Student: The target is a DUF982 domain-containing protein from Phyllobacteriaceae.

Target sequence: MYAAQFALPVRLIMRTGEPVTEIYSAEEALDLLMAWPTQEGPIFNRALESCLAASAEPMLAEDARRYFVAFANASGLMARDVPLDSLYENGELKPLYR

Starting binder: SAATEALIQQTKSLIRQNKKALKDIINKLKSGKITSEEARAFWEEQEEATKERIEFFEAFLKELKAERAEEEAAEGGGGEENQ

Computed backbone of the complex, before any changes:
């Protein structure tokens, strides 16, 4: 199976304490996006659309990577990152996240 | 386009949220109330991550605004205009 390969993988932490997940292609990114529990918002939609397009036209892979990285940043998936809301309790930063 | 505008607005909102979080984290690190090395290391890591996220979204926003401008020029047809 062909996949629209990224020049550099996108490195994600899906859950705190788990090993890094590396996403090597638009097809792998698409699989993650299609399984994502909150499938909404302009950044999600653009990431989904661009990864789908790149799966059919591999020359679009780097453009898709850019939008997928935006999604990952917005979702707190980048390595050593967490969703912004998870840092707060009752409007205040938690005493100890872990 | 409407899609590009929606991306711009979400990106602005994310920048605003992350800048607030960064300020809160810096204040927490200065407060003297962090009682363990593990907790301090976690919040220092979050400070770095939040700075990087802000930098990413500010660059992303600049690209989106350029995209909007090109879309508007293409829709306008006939004349060239700079903004």
């Amino acid at each position: 199976m062909y996949a629209a390969q990224f020049a550099l993988p996108v490195r994600l932490i899906m859950r705190t304490g788990e090993p890094v997940t590396e996403i090597y292609s638009a097809e792998e990114a698409l699989d993650l996006l299609m399984a994502w529990p909150t499938q909404e918002g302009p950044i999600f939609n653009r990431a989904l659309e661009s990864c789908l397009a790149a799966s059919a036209e591999p020359m679009l892979a780097e453009d898709a990577r850019r939008y997928f990285v935006a999604f990952a940043n917005a979702s707190g998936l980048m390595a050593r990152d967490v969703p912004l809301d998870s840092l707060y309790e009752n409007g205040e930063l938690k005493p100890l996240y872990r | 386009s409407a899609a590009t505008e929606a991306l711009i607005q979400q990106t602005k909102s994310l920048i605003r949220q992350n800048k607030k979080a960064l300020k809160d984290i810096i204040n927490k690190l200065k407060s003297g109330k962090i009682t363990s090395e593990e907790a301090r290391a976690f919040w220092e890591e979050q400070e770095e991550a939040t700075k990087e996220r802000i930098e990413f979204f500010e660059a992303f926003l600049k690209e989106l605004k350029a995209e909007r401008a090109e879309e508007e020029a293409a829709e306008g047809g006939g004349g060239e205009e700079n903004q």

Tutor: Every structure and effect we discuss is computed, not measured.

Student: What verdict would you give the binder substitutions Q10E and K28Y?

Tutor: Neutral; predicted binding is flat. E10 keeps glutamine's packing on the target's P42 and I43 and its hydrogen bond to the I43 backbone. Y28 still touches target L93 but loses P95 and the K94 backbone hydrogen bond, while binder F42 picks up target L96. The starting design remains the baseline.

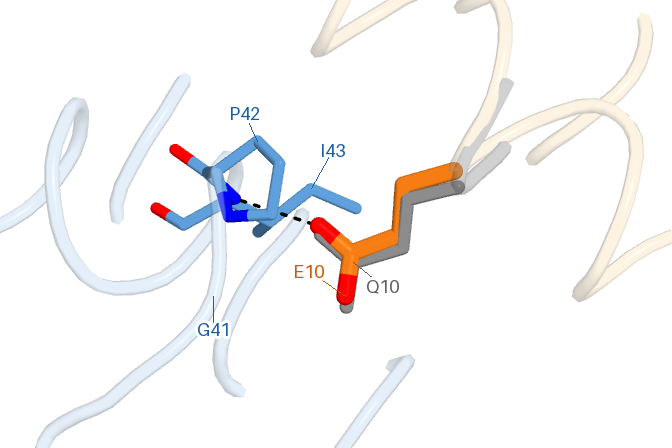
Q10E beside target G41, P42 and I43, with the old side chain gray, the new one orange and target residues blue. Here and below, any dashes link polar atoms that lie close in one sampled model; the text follows the consensus of the predictions, so the two can differ.

Student: Do F42L, R53F and F56I together hurt or help?

Tutor: They hurt predicted binding badly, leaving no reliable pose. In the baseline, F42 lies against target L87 and Y97, and F56 against V69, A70 and N73. R53 forms a salt bridge with target D81 and a hydrogen bond to the V82 backbone. Phenylalanine can make neither, though any of these substitutions could contribute.

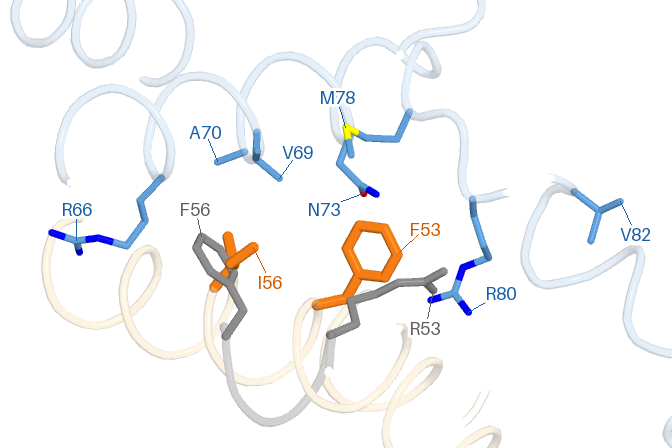
R53F and F56I near target V69, A70, N73 and V82.

Student: What's the effect of A39G with F57M?

Tutor: Negative, as modelled. G39 loses alanine's contact with target L96, and M57 only grazes target N73 and A74, where the ring sat firmly. Flexible methionine may fit that helical surface less well, and glycine may loosen the binder's own helix.

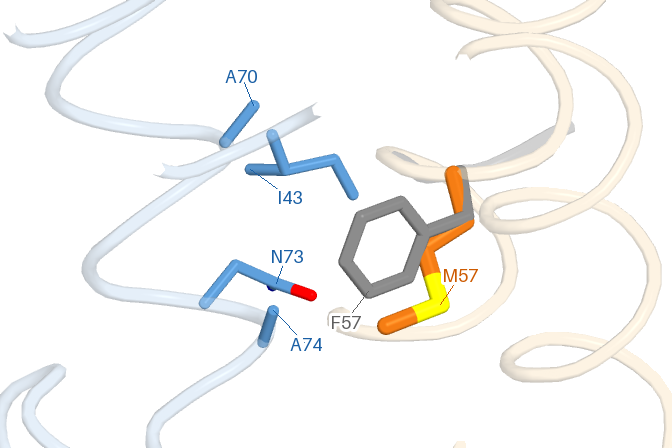
F57M near target A70, N73 and A74.

Student: Will F42A and F56N let the binder engage the target more strongly?

Tutor: No, less strongly, by prediction. A42 no longer reaches target L87 or Y97, and small, polar N56 gives up V69 and A70 and hardly meets N73. Binder W43 also loses target L87, suggesting that removing these rings loosens neighbouring packing.

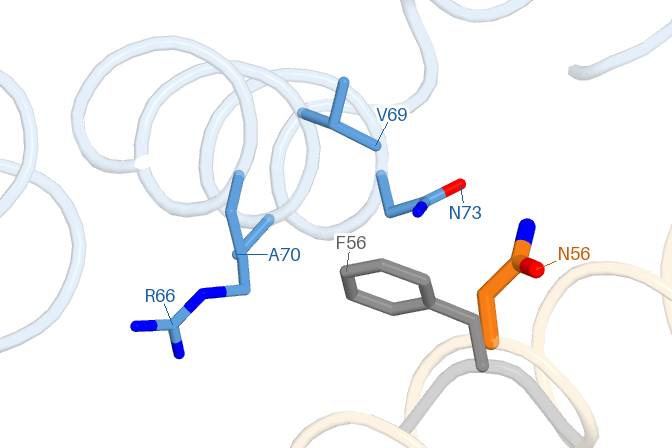
F56N near target V69, A70 and N73.

Student: What's your verdict on E45H with E58Q?

Tutor: Favourable; predicted binding goes up. E45's salt bridge with target R80 gives way to a histidine that rests against R80 and hydrogen-bonds to its backbone. Binder position 58 makes no lasting contact before or after, so H45 is the likelier cause, though it isn't tested alone. Both substitutions enter the baseline.

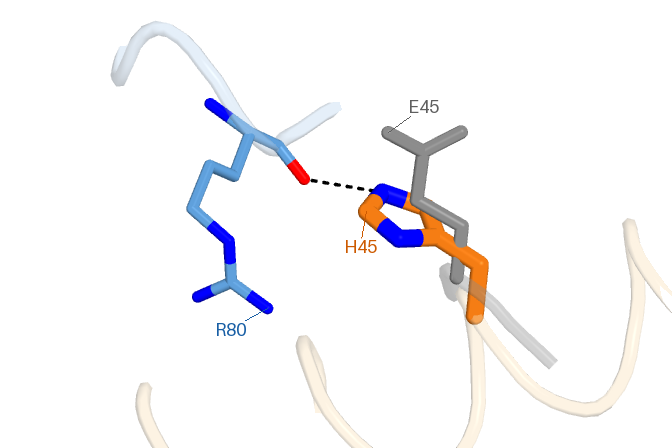
E45H beside target R80.

Student: Say whether L7W, S36Y and E52Y hurt or help.

Tutor: They hurt greatly in the prediction, and the complex has no dependable arrangement. L7 normally nestles against target P42, I43 and R46, where tryptophan may be too bulky. Y52 also cannot keep E52's salt bridge with target R80. S36, in a binder loop, has no steady contact to lose.

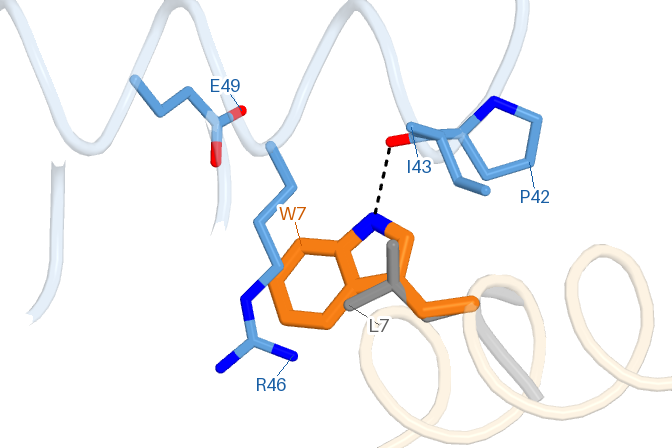
L7W near target P42, I43 and R46.

Student: What do T4Q and W43V do?

Tutor: Negative, and strongly so: the prediction finds no convincing pose. T4 only brushes target R46, whereas W43 covers target L87 and L93. Valine probably cannot span that hydrophobic patch, which makes it the main suspect.

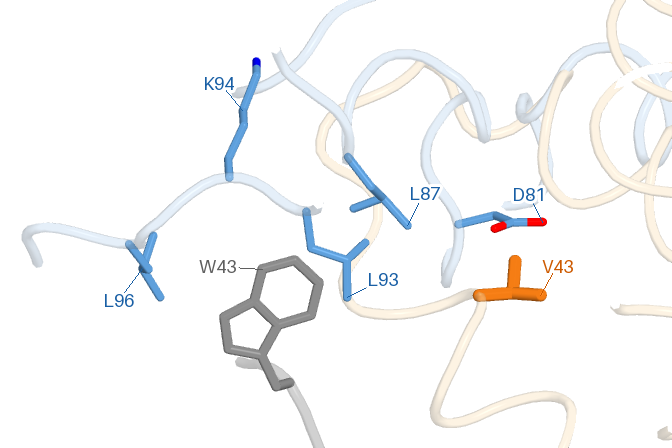
W43V, laid onto the baseline pose, near target L87, L93 and L96.

Student: Will A39L with F57L strengthen engagement?

Tutor: No, predicted binding is far weaker. L39 keeps target L96 and adds Y97, but L57 loses hold of target N73 and A74. Like the methionine mutant, this suggests that position 57 needs its broad ring.

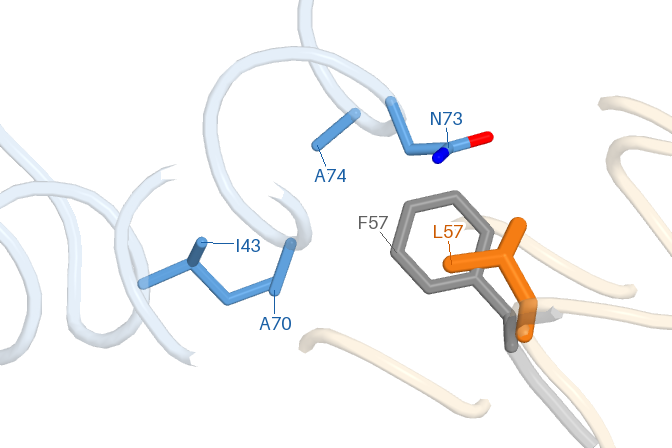
F57L near target A70, N73 and A74.

Student: What verdict do A39K and E63V get?

Tutor: Neutral; modelled binding hardly moves, so the baseline stays. K39 leaves target L96 and skims P95. V63 trades a salt bridge with target R66 for packing against it, and binder F60 now touches R66 too. That packing may offset the lost charge pair.

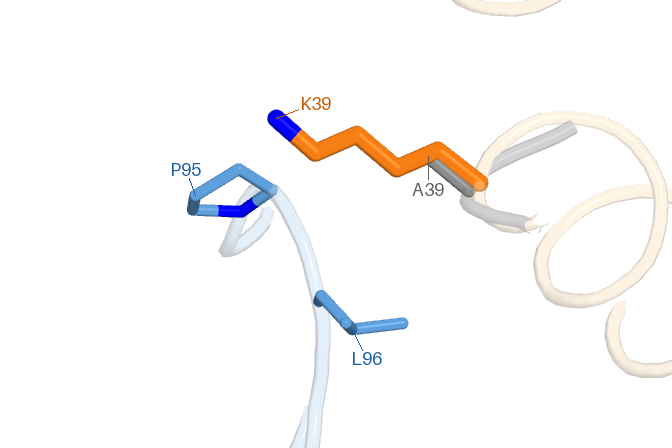
A39K beside target P95 and L96.

Student: Do Q10K, E52N and F56Y hurt or help?

Tutor: They hurt predicted binding severely, with no trustworthy pose. Lysine may not reproduce Q10's hydrogen bond to the target's I43 backbone, and N52 lacks the charge to pair with target R80. Y56 adds a hydroxyl near the nonpolar V69 and A70 of the target. These possible costs can't be separated.

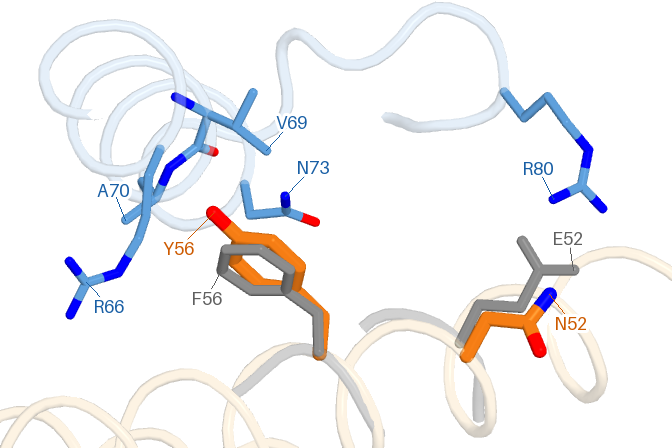
F56Y and E52N, laid onto the baseline pose, near target V69, A70, N73 and R80.

Student: What's the effect of E52Q with F56V?

Tutor: Negative, according to the prediction. Q52 still touches and hydrogen-bonds to target R80, but the salt bridge is gone. V56 keeps target N73 while losing V69 and A70, presumably because it is too short.

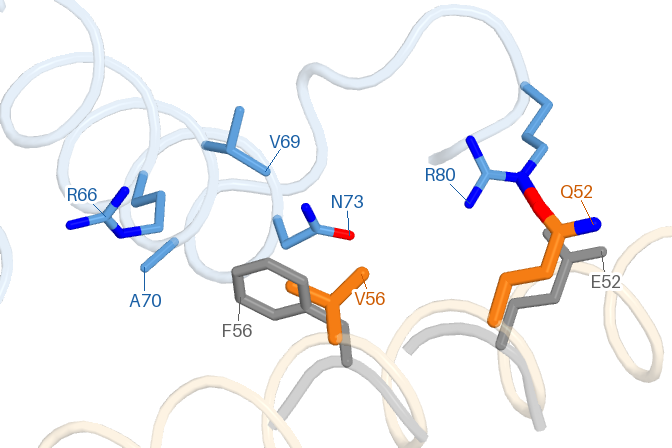
F56V and E52Q near target V69, A70, N73 and R80.

Student: Will W43Y, H45E and A66E make the binder hold more strongly?

Tutor: No, less strongly, as computed. Y43 doesn't maintain tryptophan's contacts with target L87 and L93, so being aromatic seems insufficient here. E45 scarcely reaches target R80, losing histidine's packing and backbone hydrogen bond. Binder position 66 has no steady target contact either way.

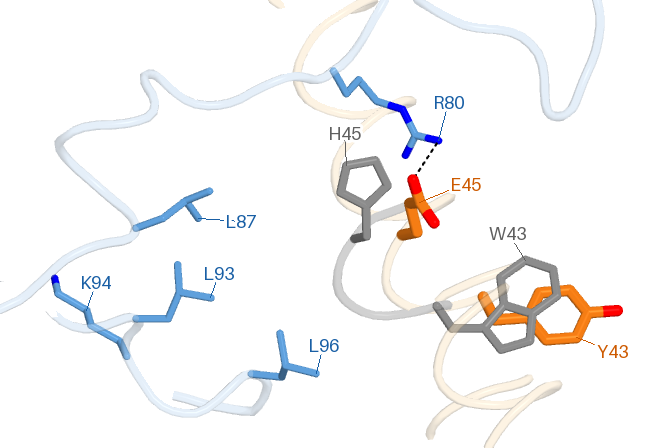
W43Y and H45E near target R80, L87 and L93.

Student: How would you judge F57Y, F60L and E63W?

Tutor: Very unfavourable; predicted binding drops and the pose is uncertain. In the baseline, F57 meets target N73 and A74, F60 meets Y67 and A70, and E63 pairs with R66. Reshaping all these side chains probably spoils the fit along that target helix.

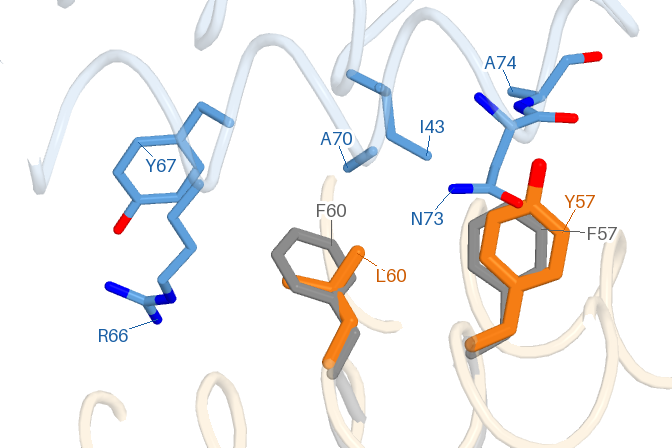
F57Y and F60L, laid onto the baseline pose, near target Y67, A70, N73 and A74.

Student: Say whether Q17Y, F42L and Q46S hurt or help.

Tutor: They help predicted binding. Q17 only grazes target L84, but Y17 lies against target P95, and aromatic rings pair well with proline. L42 keeps target L87 while releasing L96, and S46 largely withdraws from L87. Binder A49 and E52 gain packing on target R80, so the smaller side chains may let the helix settle differently. All three substitutions join the baseline.

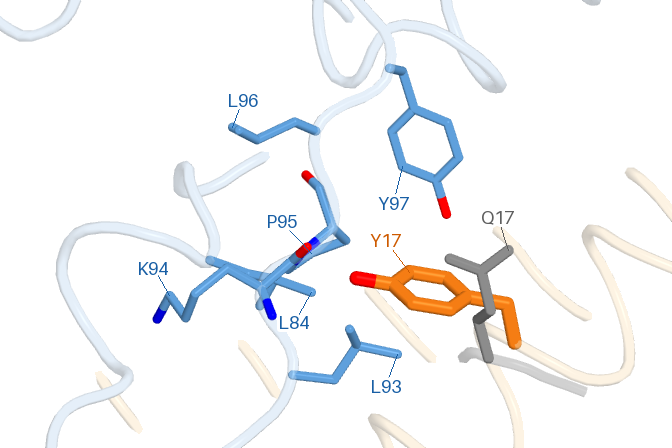
Q17Y near target L84, P95 and L96.

Student: What's the effect of L7V, N18H and F60T?

Tutor: Negative, by a wide predicted margin, with no clear pose. Shortening L7 could weaken its packing on target P42, I43 and R46, and threonine is unlikely to cover target Y67 and A70 as F60 does. Both new residues also suit helices less well. N18 has only a faint contact with target Y97 to lose.

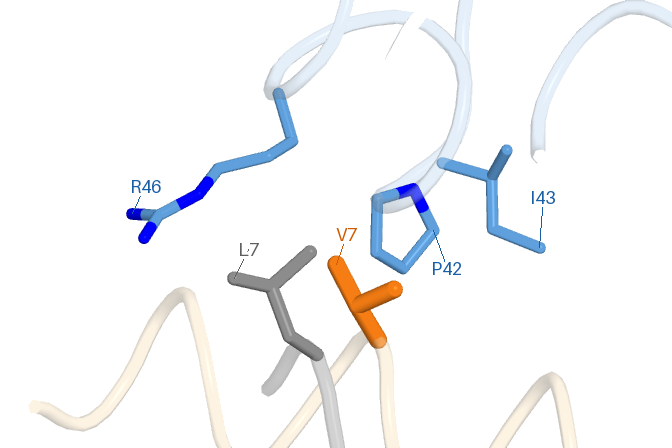
L7V near target P42, I43 and R46.

Student: Will Y17Q with S46Q let the binder engage more strongly?

Tutor: No, predicted binding weakens. Q17 loses target P95. Q46 hydrogen-bonds to target D81 and touches L87 and L96, yet binder W43 loses L87. Since L42 stays, this reversal suggests that Y17, S46 or both matter to the earlier gain.

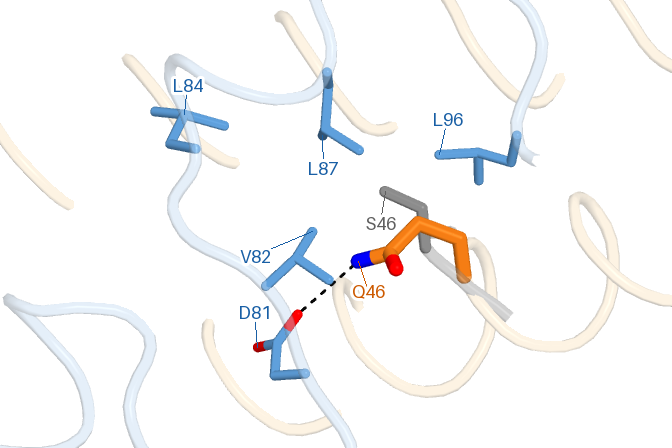
S46Q near target D81, L87 and L96.

Student: Which design is best overall?

Tutor: The one carrying Q17Y, F42L, E45H, Q46S and E58Q. Its modelled interface is confident, and its predicted binding is far better than the starting design's.

Final binder: SAATEALIQQTKSLIRYNKKALKDIINKLKSGKITSEEARALWEHSEEATKERIEFFQAFLKELKAERAEEEAAEGGGGEENQ

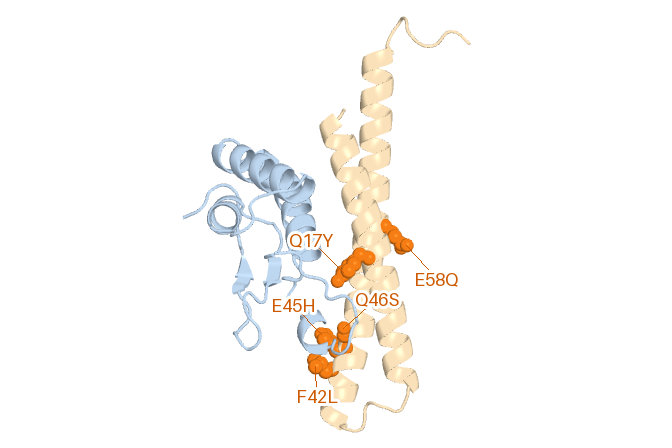
The final complex, with the target pale blue, the binder pale orange and side chains that differ from the start as orange spheres.

Student: What does this target want from a binder?

Tutor: The predictions favor phenylalanines at binder positions 56, 57 and 60, along the target helix from Y67 to A74. They also favor tryptophan at 43 against target L87 and Y88, and leucine at 7 against P42, I43 and R46. The best design adds tyrosine at 17 on target P95, alongside leucine at 42 and a small serine at 46.

Among polar contacts, they favor keeping binder H45 and E52 on target R80, R53 paired with D81, and E67 with R46, though E67 is never varied. Binder position 10 accepts glutamine or glutamate at the target's I43 backbone, and positions 28, 39 and 63 show some tolerance.

Avoid shrinking or reshaping binder W43, F56, F57 and F60, resizing L7, or removing the charges at 52 and 53. Every mutant that does so has weaker predicted binding, although each carries several substitutions, so individual blame remains an inference.